Designing a nanobody against an IS3/IS911 family transposase

A glutamate on one helix of the target, an IS3/IS911 family transposase, sits amid hydrogen bonds from the starting nanobody's CDR2 loop. Beside it lies a hydrophobic strip of phenylalanine and leucine side chains.

Target sequence: MRIKGVRKNLTLEDRVEVVKHYLEISRDYSETAIKFEVSYQQVYQWVQKYNKFGVDGLIDRRGKRKAEDELTEVEKLKLNIKLLEAKNRRIELENAFLKKLNELEGV

Starting nanobody: QVQLQESGGGLVQAGGSLRLSCAASGRTFSILAMAWFRQTPGKEREFVAAITRSEGRTLYADSVKGRLTISRGNAKNTVSLQMNVLKPDDTAVYYCAATLPGEDGEFAYWGQGTQVTVSS

Numbering runs sequentially along each chain and follows no antibody scheme. On the target, the glutamate is Glu94, and the strip comprises Leu93, Phe97, Leu98 and Leu101. A second patch runs from Ile25 to Glu31. All three nanobody CDRs and parts of its framework touch the site.

Every structure and binding outcome here comes from computational prediction, and none from measurement. Each candidate is built on and compared with the working design, the best so far, which is initially the starting nanobody.

1. What happens when E103F and F107E are made in CDR3? Result: Computed binding goes down sharply, and the pair is discarded. Binder Phe107 originally rests against target Phe97 and Leu101, while binder Glu103 has no steady partner. The candidate cannot be placed reliably, but putting a carboxylate against that hydrophobic surface is a plausible cause.

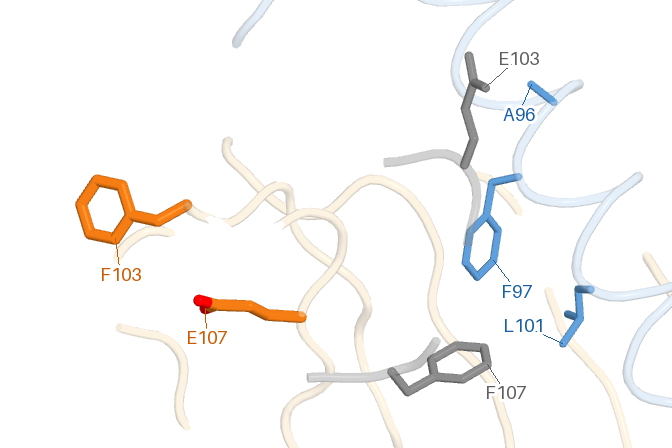
F107E and E103F are overlaid on the earlier pose, with old side chains gray, new ones orange, and target Ala96, Phe97 and Leu101 blue. These views use one predicted model apiece and draw its polar contacts as dashes; only those that persist from model to model count as bonds in the text.

2. How does L32S in CDR1 fare with E103L in CDR3? Result: Predicted binding is about the same, and the working design stays. Binder Leu32 lies against target Leu93 and Glu94, whereas serine only grazes target Arg90 and Glu94. The new binder Leu103 brushes target Phe97. Either both substitutions matter little or their effects cancel.

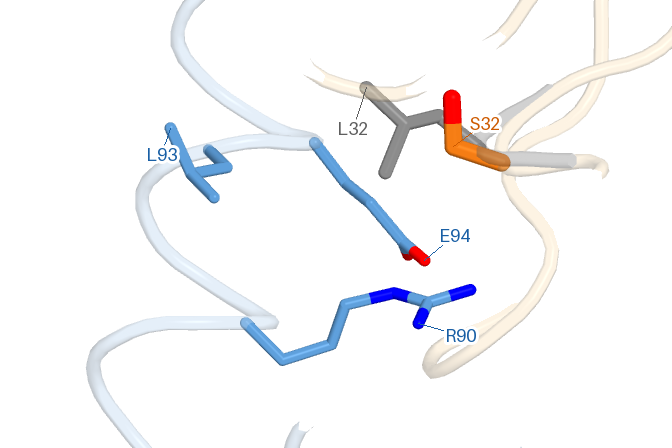
L32S is shown with target Arg90, Leu93 and Glu94.

3. What follows from E55G in CDR2 and E103S in CDR3? Result: The pair is expected to reduce affinity greatly and is dropped. Glycine keeps the backbone hydrogen bond to target Glu94 but loses the salt bridge to target Arg27 and the contact with Ile91. Neighboring CDR2 contacts also go. Binder position 103 has no steady partner before or after, so suspicion falls on E55G.

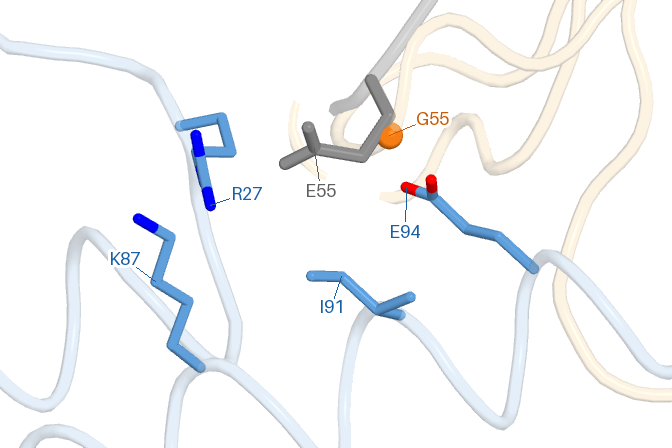
E55G is shown with target Arg27, Lys87, Ile91 and Glu94.

4. What is the effect of T52I in CDR2 with F107L in CDR3? Result: The candidate is predicted to bind far worse and is set aside. No dependable pose emerges. Binder Thr52 hydrogen-bonds to target Glu94 and touches Leu98, and isoleucine lacks the hydroxyl for that bond. F107L also removes an aromatic ring from beside target Phe97, so either could be responsible.

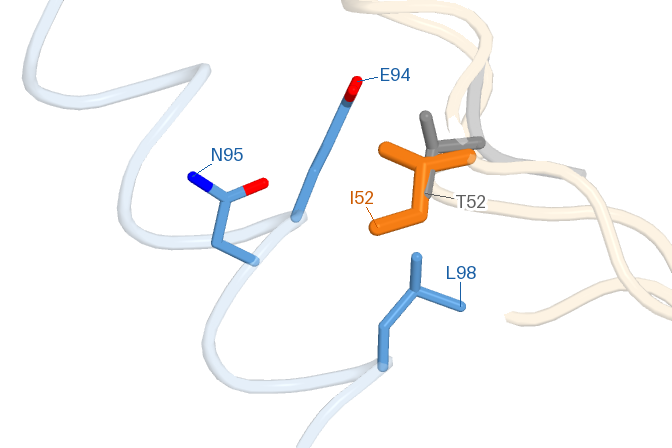
T52I is overlaid on the earlier pose near target Glu94, Asn95 and Leu98.

5. How does the nanobody respond to E55D in CDR2 and F107P in CDR3? Result: Computed binding goes down, and neither is kept. Aspartate preserves the charge but is shorter, losing the salt bridge to target Arg27 and sitting near the like charge of Glu94. Proline gives up contact with target Phe97 and Leu101. Both changes plausibly cost something.

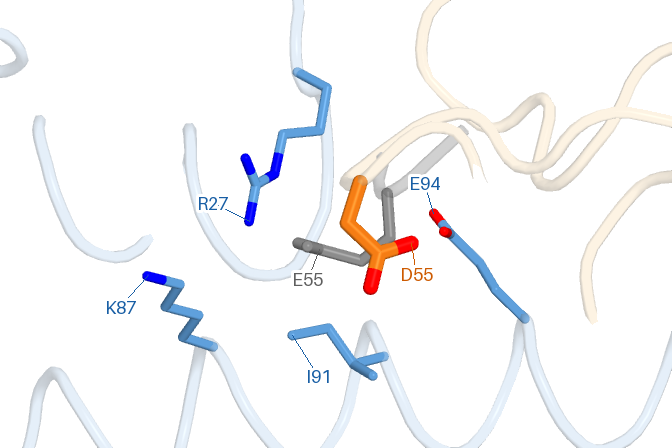
E55D appears beside target Arg27, Lys87, Ile91 and Glu94.

6. What if T52I is paired with T99L in CDR3? Result: The pair is expected to reduce affinity steeply and is rejected. The modelled complex is too uncertain to read. Binder Thr99 normally touches target Phe97, where leucine may be too large. T52I is common to this candidate and candidate 4, which implicates it without isolating it.

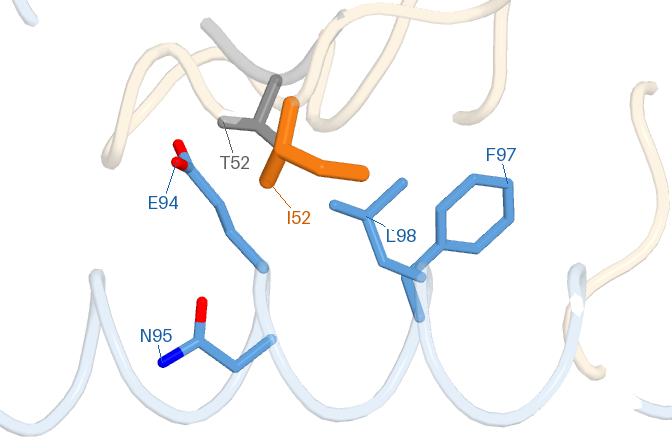
T52I is laid onto the earlier pose beside target Glu94, Asn95, Phe97 and Leu98.

7. What do F29S in CDR1 and F107Y in CDR3 do together? Result: The candidate is predicted to bind worse, so the working design stands. Serine still meets target Ser26 and Glu31 but no longer reaches Ile25. Tyrosine loses steady contact with target Phe97 and Leu101, and CDR2 side-chain hydrogen bonds to target Arg90 and Glu94 are also among the losses. The cost may be spread across the interface.

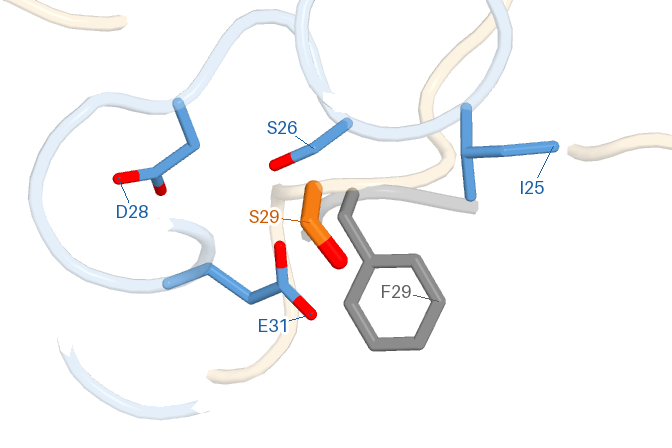
F29S is shown with target Ile25, Ser26, Asp28 and Glu31.

8. How does T52L in CDR2 fare with G102L in CDR3? Result: Computed binding goes far down, and the pair is dropped. There is no trustworthy arrangement to inspect. Leucine cannot reproduce threonine's hydrogen bond to target Glu94. Binder Gly102 has no steady partner, although replacing it could restrict the loop's shape.

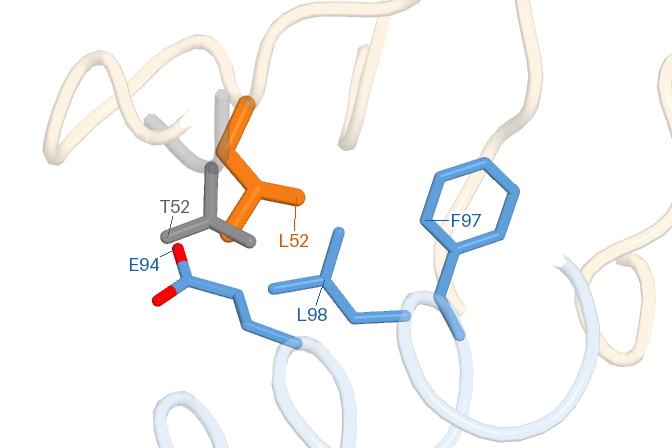
T52L appears with target Glu94, Phe97 and Leu98.

9. What comes of T52R in CDR2 and F107I in CDR3? Result: The candidate is predicted to bind far worse and is discarded. Arginine could in principle pair with target Glu94, but no reliable pose supports that. It may be too long for the space threonine fills, while isoleucine removes the ring that meets target Phe97 and Leu101.

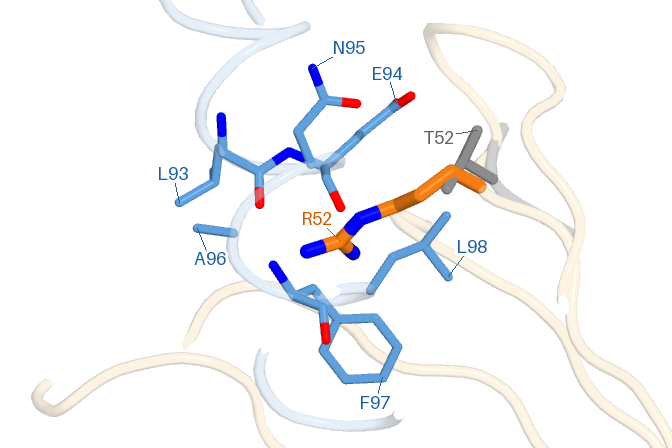
T52R is overlaid on the earlier pose along target Leu93 through Leu98.

10. What happens with D104A and F107W, both in CDR3? Result: They are expected to reduce affinity and are not retained. Alanine settles against target Phe97 and Lys100, where aspartate only skims Lys100 and Leu104. Tryptophan keeps contact with target Phe97 and Leu101. These local contacts do not explain the decline, though the loss of binder Glu55's salt bridge to target Arg27 may contribute.

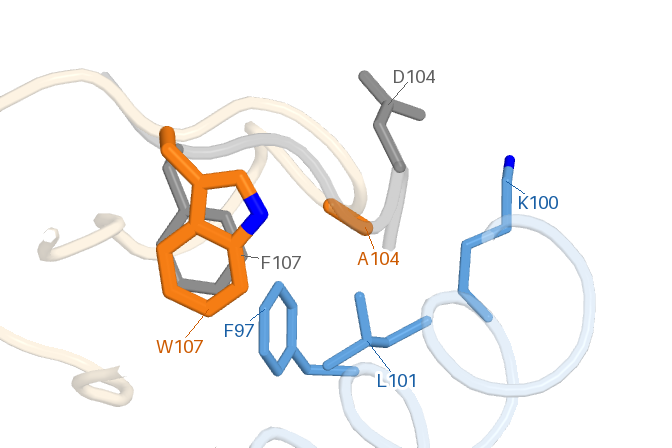
F107W and D104A are shown with target Phe97, Lys100 and Leu101.

11. How do E103N and G105A in CDR3 affect the design? Result: Computed binding is essentially level, and neither is carried forward. Binder Asn103 makes a backbone hydrogen bond to target Lys100, and alanine rests on target Lys100 and Leu101, which glycine only brushes. Added contacts need not bring a predicted gain.

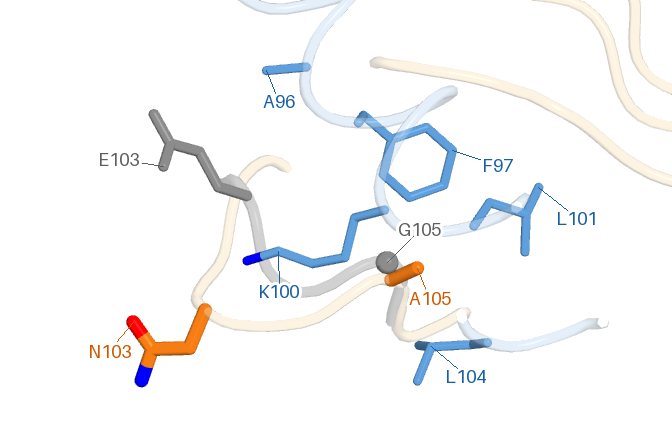
G105A and E103N appear with target Ala96, Phe97, Lys100, Leu101 and Leu104.

12. What is the effect of A50I and E55H in CDR2? Result: The candidate is predicted to bind much worse and is set aside. Its placement is unresolved. Binder Ala50 lies just within reach of target Leu98 and Leu101, so isoleucine may crowd them. Histidine also removes the negative charge that pairs with target Arg27.

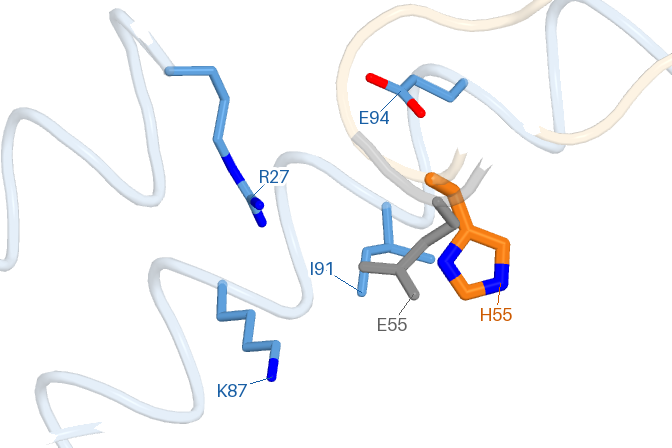
E55H is shown beside target Arg27, Lys87, Ile91 and Glu94.

13. What follows from A33Q in CDR1 and R57G in CDR2? Result: Computed binding goes down steeply, and both are rejected. The nanobody adopts a different pose. Glutamine trades alanine's contact with target Phe97 for contact with Leu101 and hydrogen bonds to Asn102 and Glu105. Glycine loses arginine's hold on target Asn95 and Leu98 and merely grazes Leu104. The new bonds apparently cannot make up for the original fit.

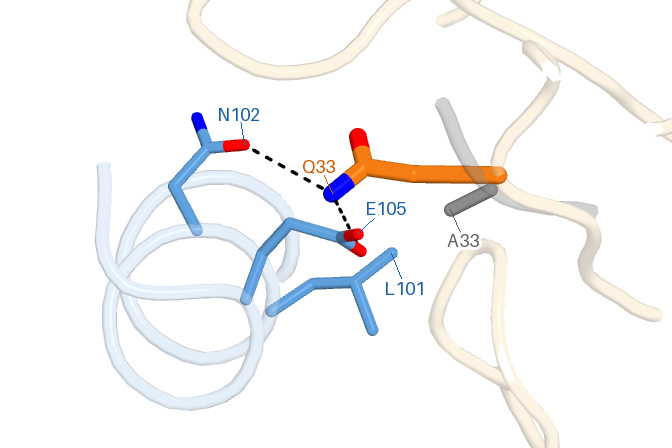
A33Q is shown near target Leu101, Asn102 and Glu105, with the old binder laid onto the new pose.

14. How does F29A in CDR1 fare with P101G in CDR3? Result: Expected affinity is roughly unchanged, and the working design stays. Alanine retains contact with target Glu31 but not Ile25 or Ser26, and binder position 101 has no steady partner either way. The salt bridge to target Arg27 also disappears, suggesting that neither it nor the ring of binder Phe29 is indispensable.

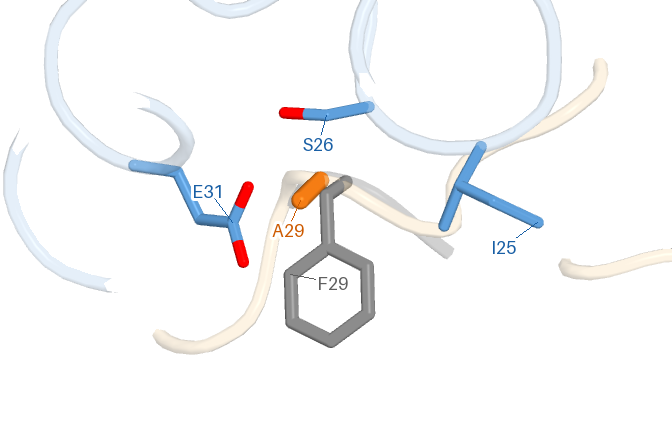
F29A appears with target Ile25, Ser26 and Glu31.

15. What do A50R and S54G in CDR2 do together? Result: They are expected to reduce affinity greatly and are dropped. No credible binding geometry is found. Glycine removes the hydroxyl through which binder Ser54 hydrogen-bonds to target Arg90 and Glu94, while arginine would bring bulk and charge near target Leu98 and Leu101. Either could disrupt the fit.

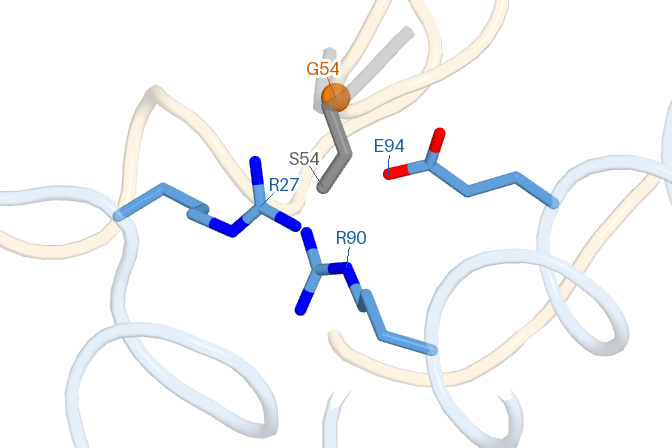
S54G is overlaid on the earlier pose near target Arg27, Arg90 and Glu94.

16. What comes of L32V in CDR1 and T99S in CDR3? Result: Computed binding goes up, and this becomes the working design. Valine touches target Glu94 and Phe97, where leucine touches Leu93 and Glu94. Serine keeps threonine's contact with target Phe97, and binder Glu103 now reaches target Leu93 and Ala96. Smaller side chains may let the loops settle around the helix, though neither substitution can be credited alone.

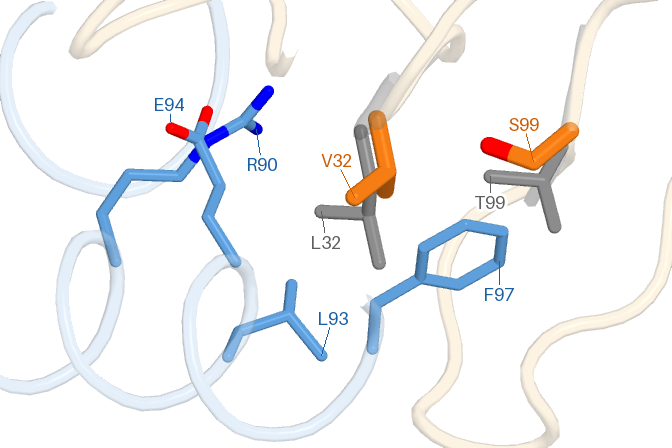
L32V and T99S are shown with target Arg90, Leu93, Glu94 and Phe97.

17. What happens when D104N and F107Y are added in CDR3? Result: The candidate is predicted to bind far worse than the new working design and is discarded. Asparagine leans on target Lys100, and tyrosine keeps contact with target Phe97 and Leu101, while binder Glu103 leaves target Leu93 and Ala96. Tyrosine's hydroxyl may suit the hydrophobic strip poorly, but the contacts do not explain so large a drop.

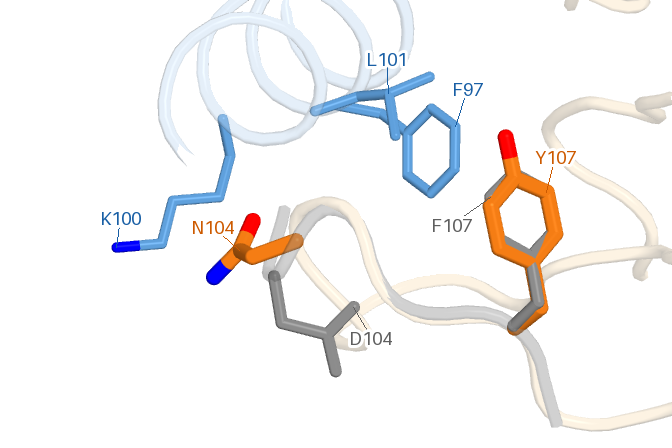
D104N and F107Y appear beside target Phe97, Lys100 and Leu101.

18. How does F29Y in CDR1 fare with G105I in CDR3? Result: Computed binding goes down, and neither is kept. Tyrosine adds contact with target Ser26, and isoleucine presses against target Phe97, Lys100, Leu101 and Leu104, which glycine only skims. However, binder Phe47 loses target Val107, and binder Glu103 loses target Leu93 and Ala96. The added bulk may shift neighboring parts of the interface.

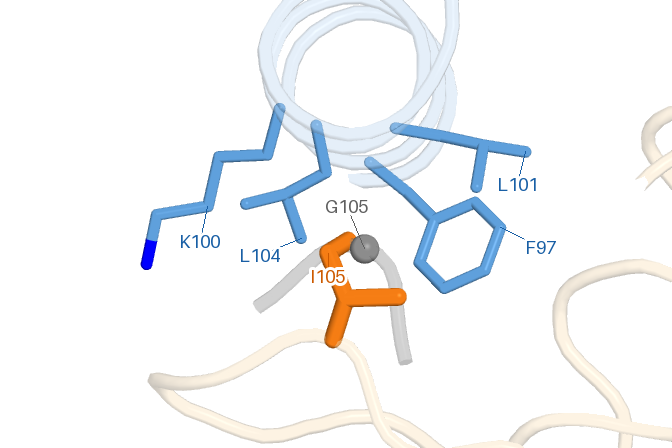
G105I is shown with target Phe97, Lys100, Leu101 and Leu104.

19. What is the effect of F29L in CDR1 with E103D in CDR3? Result: The pair is expected to enhance affinity and is carried forward. Leucine meets target Ile25, Ser26 and Glu31, whereas the working design's phenylalanine meets only the last. Binder Arg53 gains a hydrogen bond to the backbone of target Ile25, and the backbone of binder Ser54 bonds to target Arg27. Aspartate gives up contact with target Leu93 and Ala96. A closer fit at the second patch is a plausible reason, but the two effects are not separated.

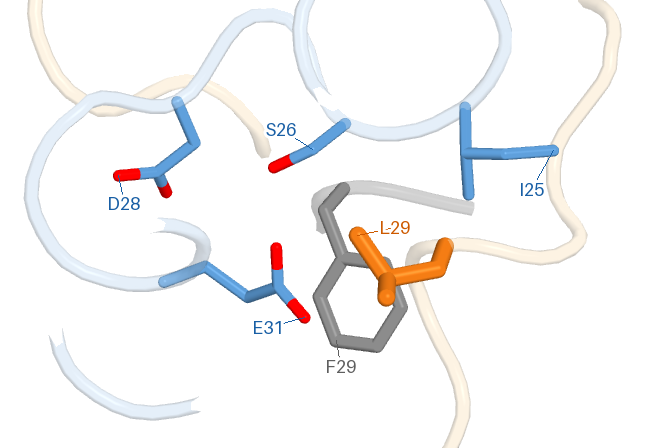
F29L appears with target Ile25, Ser26, Asp28 and Glu31.

Candidate 19 is the best design overall, carrying F29L, L32V, T99S and E103D. It is predicted to bind far better than the starting nanobody, and its interface is modelled with confidence.

Final nanobody: QVQLQESGGGLVQAGGSLRLSCAASGRTLSIVAMAWFRQTPGKEREFVAAITRSEGRTLYADSVKGRLTISRGNAKNTVSLQMNVLKPDDTAVYYCAASLPGDDGEFAYWGQGTQVTVSS

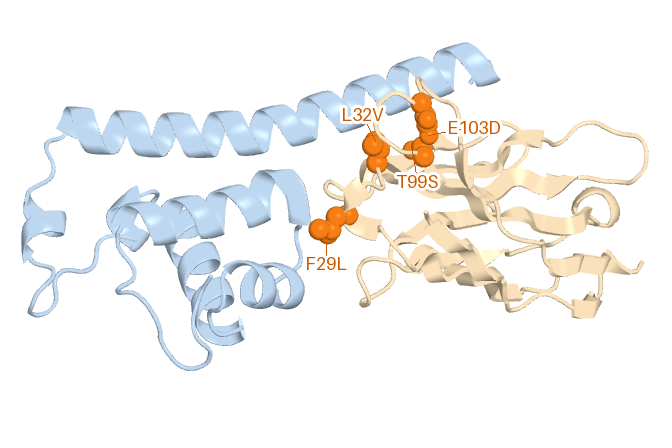
The whole final complex shows the target in pale blue, the binder in pale orange, and side chains that differ from the start as orange spheres.

The predictions favor a polar CDR2 around target Glu94. Binder Thr52 and Ser54 supply small hydroxyl side chains that bond to it, binder Glu55 has the length and charge to reach target Arg27, and binder Arg57 bonds to target Asn95. Along the hydrophobic strip, they favor compact residues at binder positions 32, 33 and 99 (valine, alanine and serine) around target Phe97, with binder Phe107 covering target Phe97 and Leu101. Binder Phe47 and Leu59 add nonpolar cover over target Leu101. At the second patch, leucine at binder position 29 fits well, and an aromatic ring appears unnecessary. Binder position 103 needs no steady contact.

Because substitutions come in pairs, advice on any single position is an inference. Within that limit, the predictions argue against larger side chains at binder positions 33, 50 and 52, against stripping CDR2's polar side chains, and against replacing binder Glu55 or Phe107, even with close relatives. They favor modest trimming around the existing fit over adding bulk for the sake of more contacts.